A phenylalanine on one helix of the target, a polymerase nucleotidyl transferase domain-containing protein from an unclassified Candidatus Omnitrophota bacterium, is where two loops of the starting nanobody meet. Any effect on binding described here is predicted by computation, as is every structure, and none has been measured.

Target: MAERRIEEAVNLIKGFLERRQIKVERVVIFGSYAKGNYTKDSDIDVGIVSESFEDKDIFQKAEMLKGLNWLLVERVNLPFDIVPISLEEWRQSSSLIVEFIKEGEVLSL

Starting nanobody: QVQLVETGGGLVQPGGSLRLSCTASGFTRGGSLKTWYRQAPGKQRELVAVISSSDDFTNYTDSVRGRFTISRDNTKNMVYLQMNSLKPEDTAVYYCNVGYLGSWGQGTQVTVSS

Predicted structure:
């Protein structure tokens, strides 16, 4: 069940990003889904690692992803917390959010 | 719909203290993280502090570590930033975020000058 919902969400995310020409280096699931203690109504914490986010501030990243959360709510009926991460931030662990994500359990897809 | 209001900014002398508050109304969803960002004139918005919604995780950018403390009150849906030993380089507009990238308030101005 968890695997099926994760697979559906990841496929929707990848399709959305492809249509926006956002190259995806990594999709990471963290929080309750990565720990295996989620429920049907749990938030899905999703990190999107992309070189397309280089030199973008948080507002610019949000604009690039506008509409993704709505798509996921409509299609999988779950709220999502989407975290856009540049490839440099991910590789160097150079942001406080990446440090949090890497400190816990993650599912890299 | 969902409104974020940052308060507590102001003009303060170097070495002074301010306590920022972030109130979210109409917002019930909690992501895993709550954050404070700041934007100085001519610079990009930078992440200052992060706190997890349920665990005891906190973290800070190096320039504020030991001087700033992030905290939260989940029952009141509030996030705080206690800023001590303020320096002129802390001058910025401060913004909170409570777990969704599209929800931002107007920010609160912090000015540190002699």
């Amino acid at each position: 069940m968890a695997e099926r919902r994760i697979e559906e969400a990841v496929n929707l995310i990848k399709g959305f990003l492809e249509r926006r020409q956002i190259k995806v280096e990594r999709v990471v699931i963290f929080g309750s889904y990565a720990k295996g203690n989620y429920t049907k109504d749990s938030d899905i914490d999703v990190g999107i690692v992309s070189e397309s986010f280089e030199d973008k501030d948080i507002f610019q990243k949000a604009e690039m992803l506008k509409g993704l959360n709505w798509l996921l709510v409509e299609r999988v009926n779950l709220p999502f917390d989407i975290v856009p991460i540049s490839l440099e931030e991910w590789r160097q662990s150079s942001s406080l959010i990446v440090e949090f994500i890497k400190e816990g359990e993650v599912l890299s897809l | 719909q969902v409104q974020l209001v940052e308060t507590g900014g102001g003009l303060v002398q170097p070495g002074g203290s301010l306590r920022l508050s972030c109130t979210a109304s109409g917002f019930t969803r909690g992501g895993s993280l709550k954050t404070w960002y700041r934007q100085a004139p001519g610079k990009q918005r930078e992440l200052v502090a992060v706190i997890s919604s349920s665990d005891d995780f906190t973290n800070y950018t190096d320039s504020v570590r030991g001087r700033f403390t992030i905290s939260r009150d989940n029952t009141k849906n509030m996030v705080y930033l206690q800023m001590n030993s303020l320096k002129p380089e802390d001058t910025a507009v401060y913004y909170c975020n409570v777990g969704y990238l599209g929800s931002w308030g107007q920010g609160t101005q912090v000015t540190v000058s002699s």

Numbering runs sequentially along each chain, with no antibody scheme. That phenylalanine is the target's F100, and with L96 and I97 it forms a hydrophobic patch beneath CDR1 and CDR2. CDR1 also reaches the target's acidic D43, D45 and D81, while CDR3 and the framework cover a second hydrophobic patch around its I58 and F59. Each variant is built on the incumbent, the best design so far, and all mutations are in the binder.

We begin with V50A+L101P. V50 in CDR2 rests on the target's L96, and L101 in CDR3 sits among its I58, A62, I82 and P84. Computed binding goes down sharply, and the complex cannot be modelled reliably. Both mutations take away hydrophobic surface, and proline also constrains the loop, so either could be responsible.

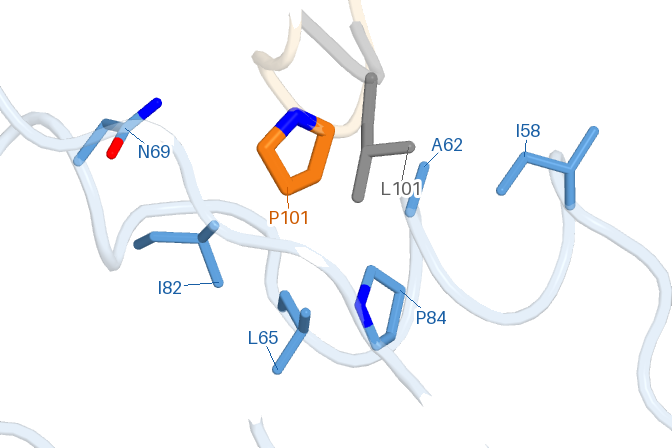
L101P among target I58, A62, I82 and P84, with the old side chain gray, the new one orange and target residues blue. These views use one predicted model apiece and draw its polar contacts as dashes; a bond that most other predictions lack is treated as absent in the text.

In L33F+F57P, the CDR1 leucine lies against the target's I97 and F100, and the CDR2 phenylalanine against F100. Computed binding goes down, with no dependable placement of the binder. A ring at 33 may crowd the patch, or proline at 57 may distort CDR2.

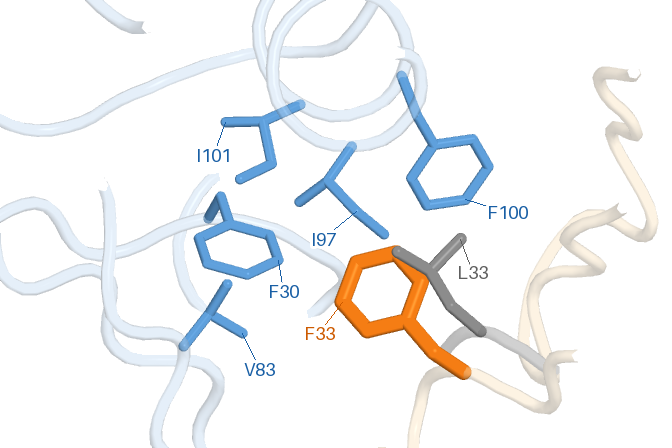
L33F beside target F30, V83, I97 and F100.

D55E+G99A+Y100W lengthens the CDR2 aspartate that forms a salt bridge with the target's K35, and enlarges two CDR3 residues that only graze its D81. Computed binding goes down a long way, leaving the new contacts unknown. Glutamate keeps the charge, so I suspect altered geometry or added bulk.

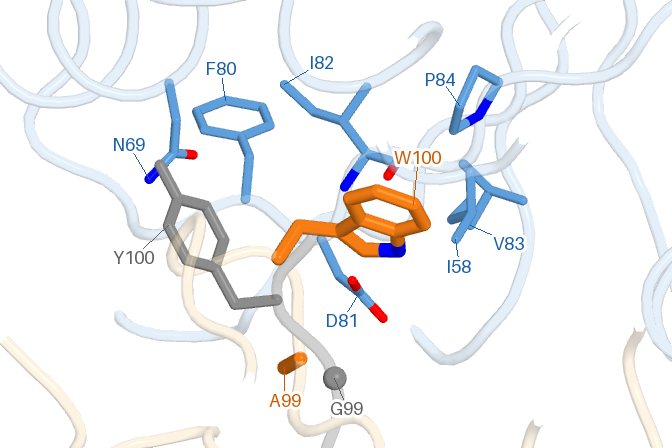
Y100W and G99A near target D81, I82 and P84, with the variant laid onto the earlier design's pose.

R29Y+L33A+Y100L replaces a CDR1 arginine at the fringe of the target's D43 and P79, the leucine on its I97 and F100, and the tyrosine near its D81. The result is a large drop in computed binding and no trustworthy model. Alanine probably leaves a gap over the hydrophobic patch, though losing a positive charge near the aspartates could matter too.

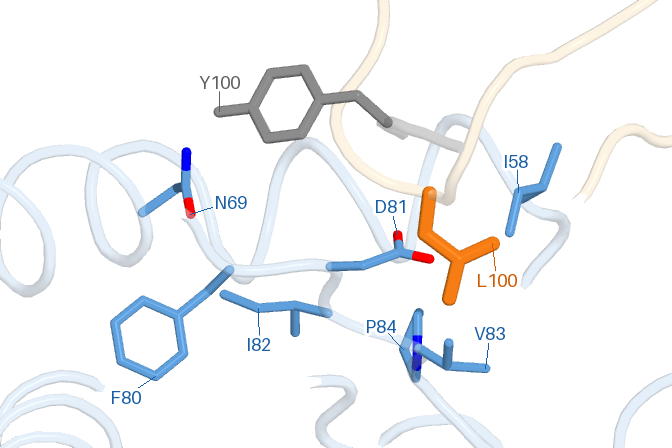
Y100L near target D81, I82 and P84, with the variant laid onto the earlier design's pose.

S32M+N59Y changes two polar residues. S32 in CDR1 hydrogen bonds to the target's D45, with the backbone taking part, and touches its F100. N59 in CDR2 leans on the target's L96 and hydrogen bonds to its E99. Computed binding goes down steeply, and the binder's position becomes uncertain. Methionine offers an acidic surface no good hydrogen bond donor, and tyrosine may be too long to stand in for asparagine.

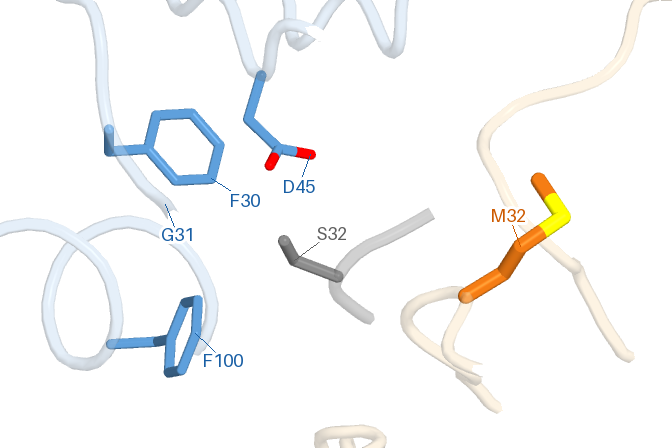
S32M near target F30, D45 and F100, with the variant laid onto the earlier design's pose.

F57R+Y100I exchanges the ring lying on the target's F100 and the one skirting its D81. Computed binding stays about level. R57 still lies along the target's F100, hydrogen bonds to its backbone and forms a salt bridge with E103, while I100 has no persistent contact. The binder's V50 now reaches F100, but S32 loses its backbone hydrogen bond to D45. Gains and losses may cancel, and apparently neither position has to be aromatic. The starting design remains the incumbent.

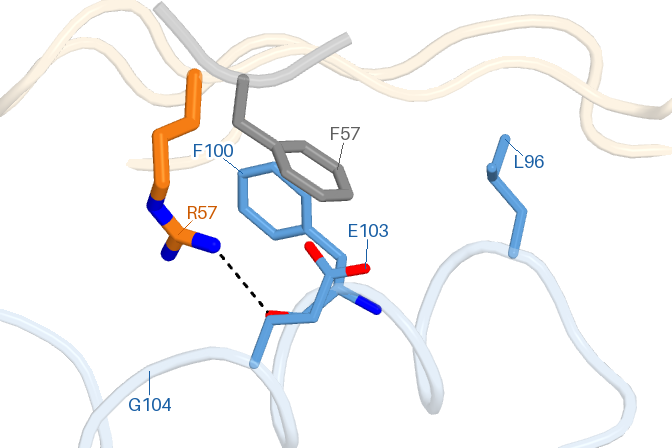
F57R beside target L96, F100 and E103.

G30P+L33I+S52T alters a CDR1 glycine that brushes the target's D43, the leucine on its I97 and F100, and a CDR2 serine against F100. Computed binding hardly moves, so none is kept. P30 just reaches the target's D41, and T52 stays on F100. I33 trades F100 for the target's F30 and D81, keeps I97 and makes a backbone hydrogen bond to D81. The binder's S32 switches its hydrogen bonding from D45 to D43, and R29 bonds to the backbone of the target's K40. CDR1 seems to have found another, roughly equivalent seat.

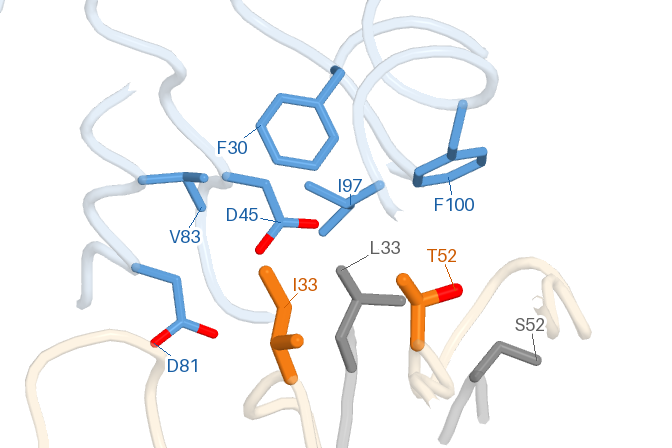
L33I and S52T near target F30, D81, I97 and F100.

G30S+F57Y+Y100T involves the glycine by the target's D43, the ring on its F100 and the tyrosine by its D81. Computed binding is essentially unchanged, and the incumbent stands. S30 makes a main-chain hydrogen bond with the backbone of D43, Y57 keeps F100 and bonds to the backbone of the target's L96, and T100 remains marginal. New hydrogen bonds may merely repay the cost of displacing water.

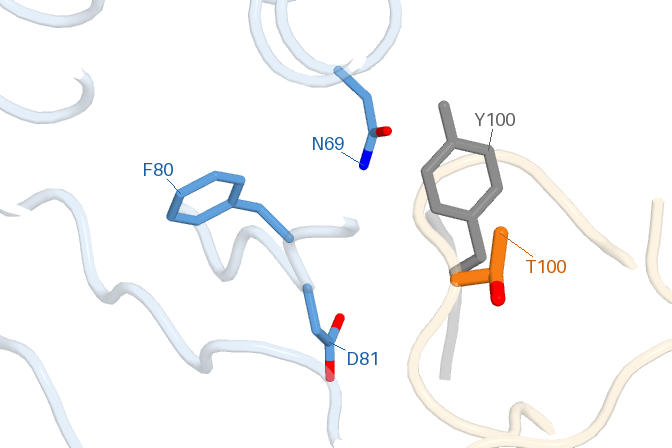
Y100T near target N69, F80 and D81.

In G31I+D55S+Y100L, the CDR1 glycine lies close to the target's D43, D45 and D81, the aspartate pairs with its K35, and the tyrosine grazes D81. Computed binding goes down heavily, and no arrangement is convincing. Isoleucine puts hydrophobic bulk among carboxylates and serine gives up a salt bridge, both plausible costs.

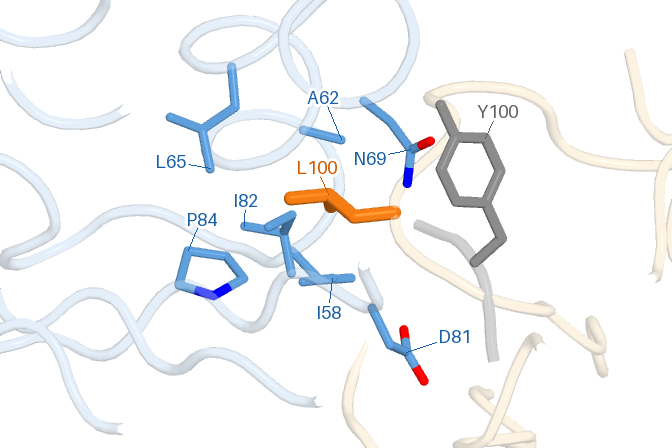
Y100L near target I58, D81, I82 and P84.

V50T+S52D+F57Y lies wholly in CDR2, where the valine touches the target's L96 and the other two touch its F100. Computed binding goes down, and the modelled complex is doubtful. Since F57Y was tolerated in other company, suspicion falls on the hydroxyl and the negative charge brought against the hydrophobic patch.

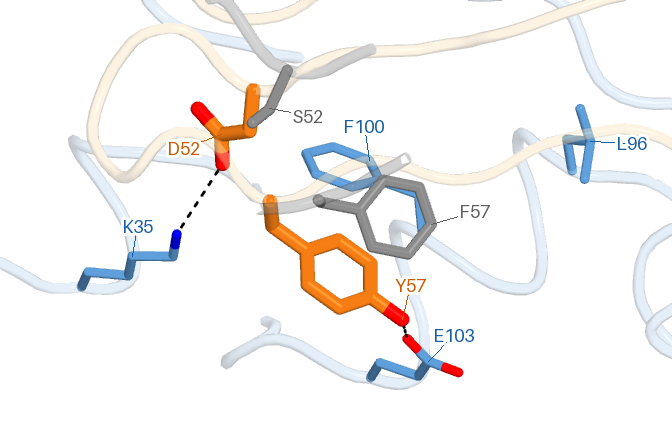
F57Y and S52D near target K35, L96, F100 and E103.

R29W+G30A+L101E changes two residues in light contact with the target's D43, along with the leucine among its I58, A62, I82 and P84. Here computed binding goes down markedly, with no reliable contacts to read. Burying a carboxylate among those nonpolar residues should be expensive, although the CDR1 mutations may contribute.

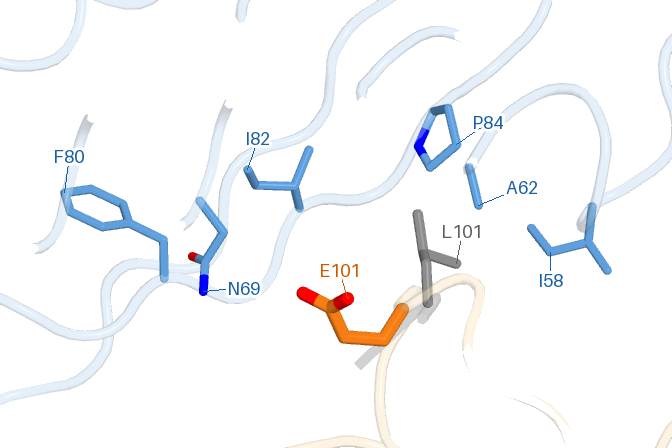
L101E near target I58, A62, I82 and P84, with the variant laid onto the earlier design's pose.

R29F+G31I+S32P rewrites the part of CDR1 facing the target's aspartates: R29 and G31 touch them lightly, and S32 hydrogen bonds to D45. Computed binding goes down by a wide margin, and the binder finds no clear seat. All three replacements are nonpolar, and proline lacks a backbone NH, so the loop probably suits this acidic surface poorly.

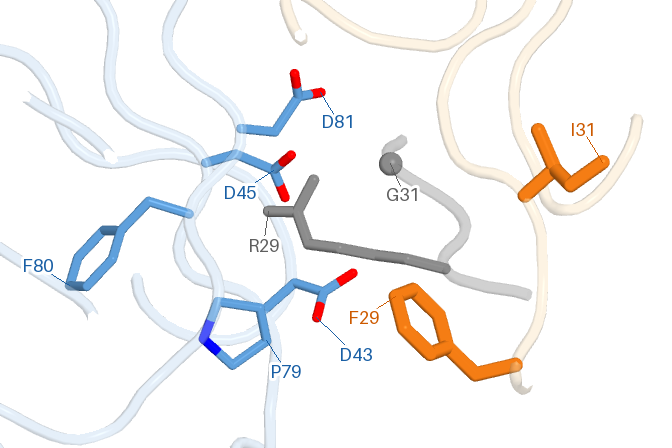
R29F and G31I near target D43, D45, P79 and D81, with the variant laid onto the earlier design's pose.

S32Q+L101H replaces the serine bonded to the target's D45 and the leucine in the hollow by its A62 and P84. A steep fall in computed binding follows, without a credible model. Histidine is flatter and more polar than leucine and may fill the hollow badly, but the glutamine cannot be excluded.

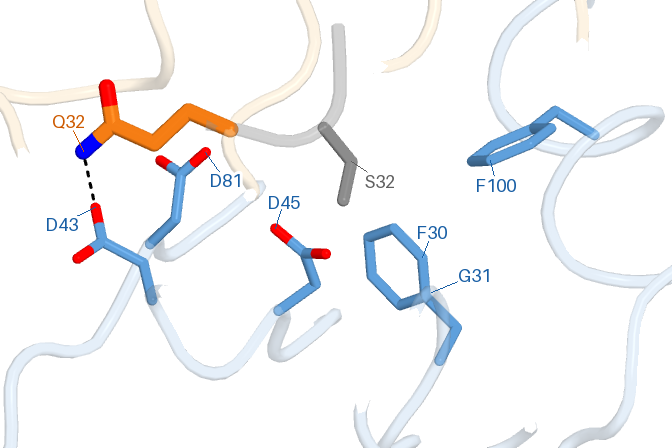
S32Q near target D43, D45, D81 and F100.

S32P+L33Q changes CDR1 neighbors that hold the target's D45 and its I97 and F100, respectively. Computed binding goes down strongly, and the pose is unresolved. The pair probably sacrifices hydrogen bonding and hydrophobic contact at once.

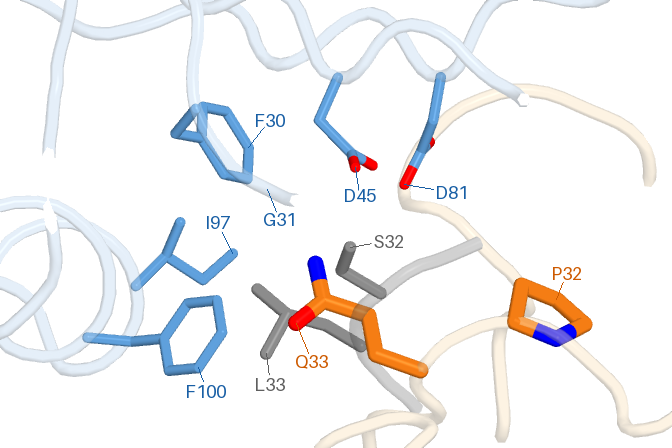
S32P and L33Q near target D45, I97 and F100, with the variant laid onto the earlier design's pose.

R29V+G31R+N59H affects two residues at the edge of the target's D43 and the asparagine on its L96 and E99. Computed binding goes down a great deal, with no interface I would trust. Arginine at 31 has a suitable charge, yet this variant fares poorly, as those with isoleucine there did. Perhaps that position lacks room for a side chain, though the other mutations cloud the inference.

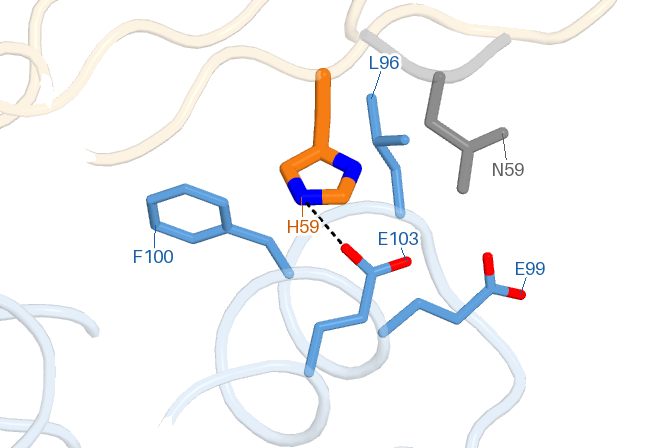
N59H beside target L96, E99, F100 and E103.

S32N+F57L+G99A changes the serine on the target's D45, the ring on its F100 and the glycine near its D81. Computed binding goes down severely, and the docking is ambiguous. The old contacts do not explain so large a loss from fairly mild substitutions. G99A has now appeared in two declines, so CDR3 may depend on glycine's flexibility.

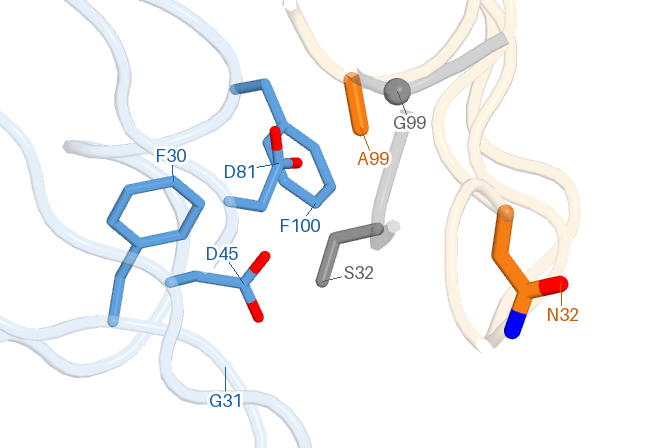
S32N and G99A near target D45, D81 and F100, with the variant laid onto the earlier design's pose.

R29K+G30S+L33Q alters the two residues skimming the target's D43 and the leucine on its I97 and F100. Computed binding goes down substantially, leaving no firm picture of the complex. Lysine preserves the charge and G30S was tolerated before, so a polar amide on the hydrophobic patch is the likeliest cause.

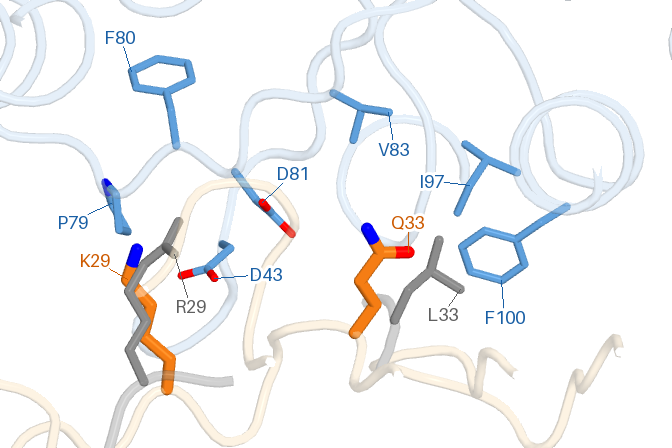
L33Q and R29K near target D43, P79, I97 and F100.

G30N+S32K+F57L replaces the glycine near the target's D43, the serine on its D45 and F100, and the ring on F100. Computed binding goes up sharply, and this variant becomes the incumbent. K32 lies along the target's D43 and D81, forming a salt bridge with D43 and a hydrogen bond to the backbone of F80. N30 makes no lasting contact, and L57 stays on F100. The binder's G31 and L33 gain backbone hydrogen bonds to D43 and D81, respectively, and V50 reaches F100, while L33 lets go of I97 and S52 of F100. Lysine supplies a positive charge that methionine, proline, glutamine and asparagine lacked at 32. That is my preferred explanation, but no variant isolates it.

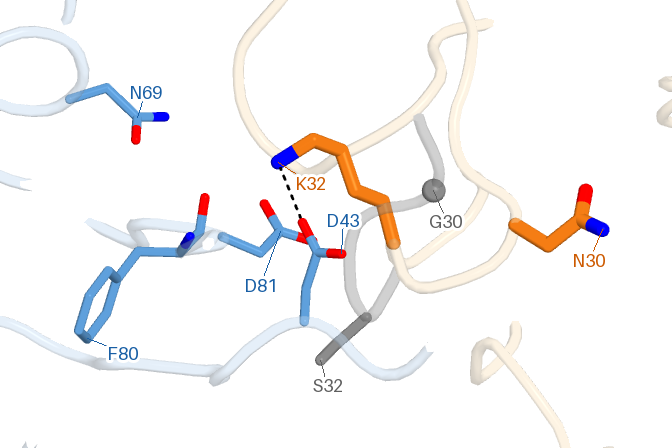
S32K and G30N near target D43, F80 and D81, with the old binder laid onto the new pose.

L57K+T58D, built on this incumbent, changes the leucine on the target's F100 and a CDR2 threonine that brushes its F100 and E103. Computed binding goes up, and both mutations are kept. K57 still lies against F100 and adds a hydrogen bond to its backbone, D58 only grazes F100, and the binder's L33 picks up the target's F30. Lysine plausibly combines a nonpolar stem for the ring with an amine for the end of the helix. Arginine made similar contacts without a net gain, however, so the aspartate or the new background may matter too.

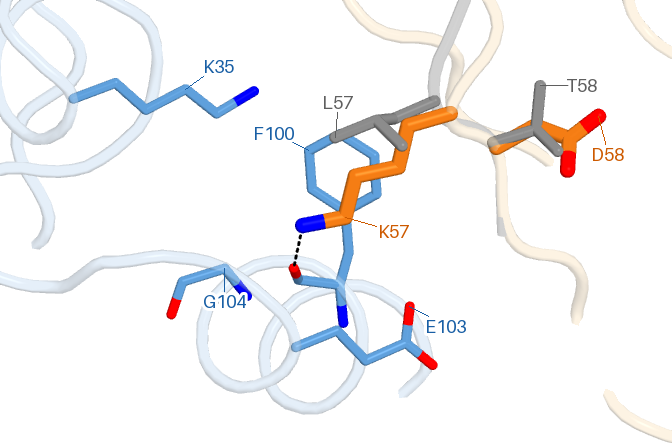
L57K and T58D near target K35, F100 and E103.

That variant is the best of the run. It carries G30N+S32K+F57K+T58D relative to the start, with much higher computed binding and a confidently modelled interface.

Final nanobody: QVQLVETGGGLVQPGGSLRLSCTASGFTRNGKLKTWYRQAPGKQRELVAVISSSDDKDNYTDSVRGRFTISRDNTKNMVYLQMNSLKPEDTAVYYCNVGYLGSWGQGTQVTVSS

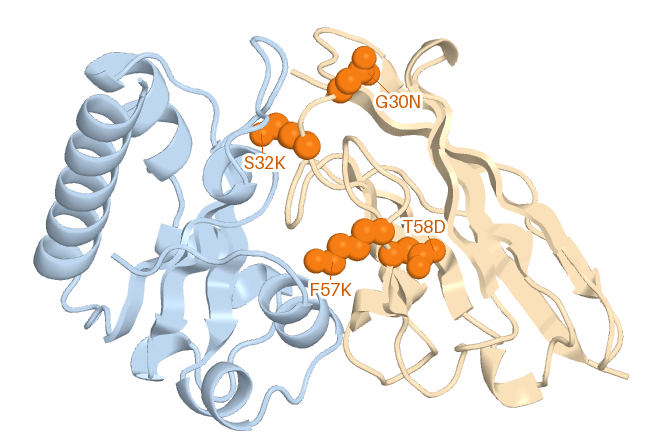
The final complex, with the target pale blue, the binder pale orange and side chains that differ from the start as orange spheres.

The predictions favor a binder that covers both hydrophobic patches and brings positive charge to the aspartates, though no mutation was tested alone. In CDR1 that means R29 and K32 pairing with the target's D43, glycine at 31 with its backbone bonded to D43, and a leucine-sized aliphatic residue at 33 against the target's F30 and F100. In CDR2 it means V50 and N59 on the target's L96 and F100, lysine at 57 along F100 and D55 opposite its K35, with N59 and framework R65 holding the target's E99. L101 should stay hydrophobic against the target's A62 and P84, beside the untested framework residues Y37, R45 and W104 on its I58 and F59. The binder's Y100 accepts some substitutions early on, but in the final model it lies against the target's V83, P84 and I97 and is worth keeping.

The predictions argue against polar or much smaller residues at binder positions 33, 50 and 101, a ring at 33, uncharged replacements at 32, any side chain at 31 or 99, and proline at 32, 57 or 101.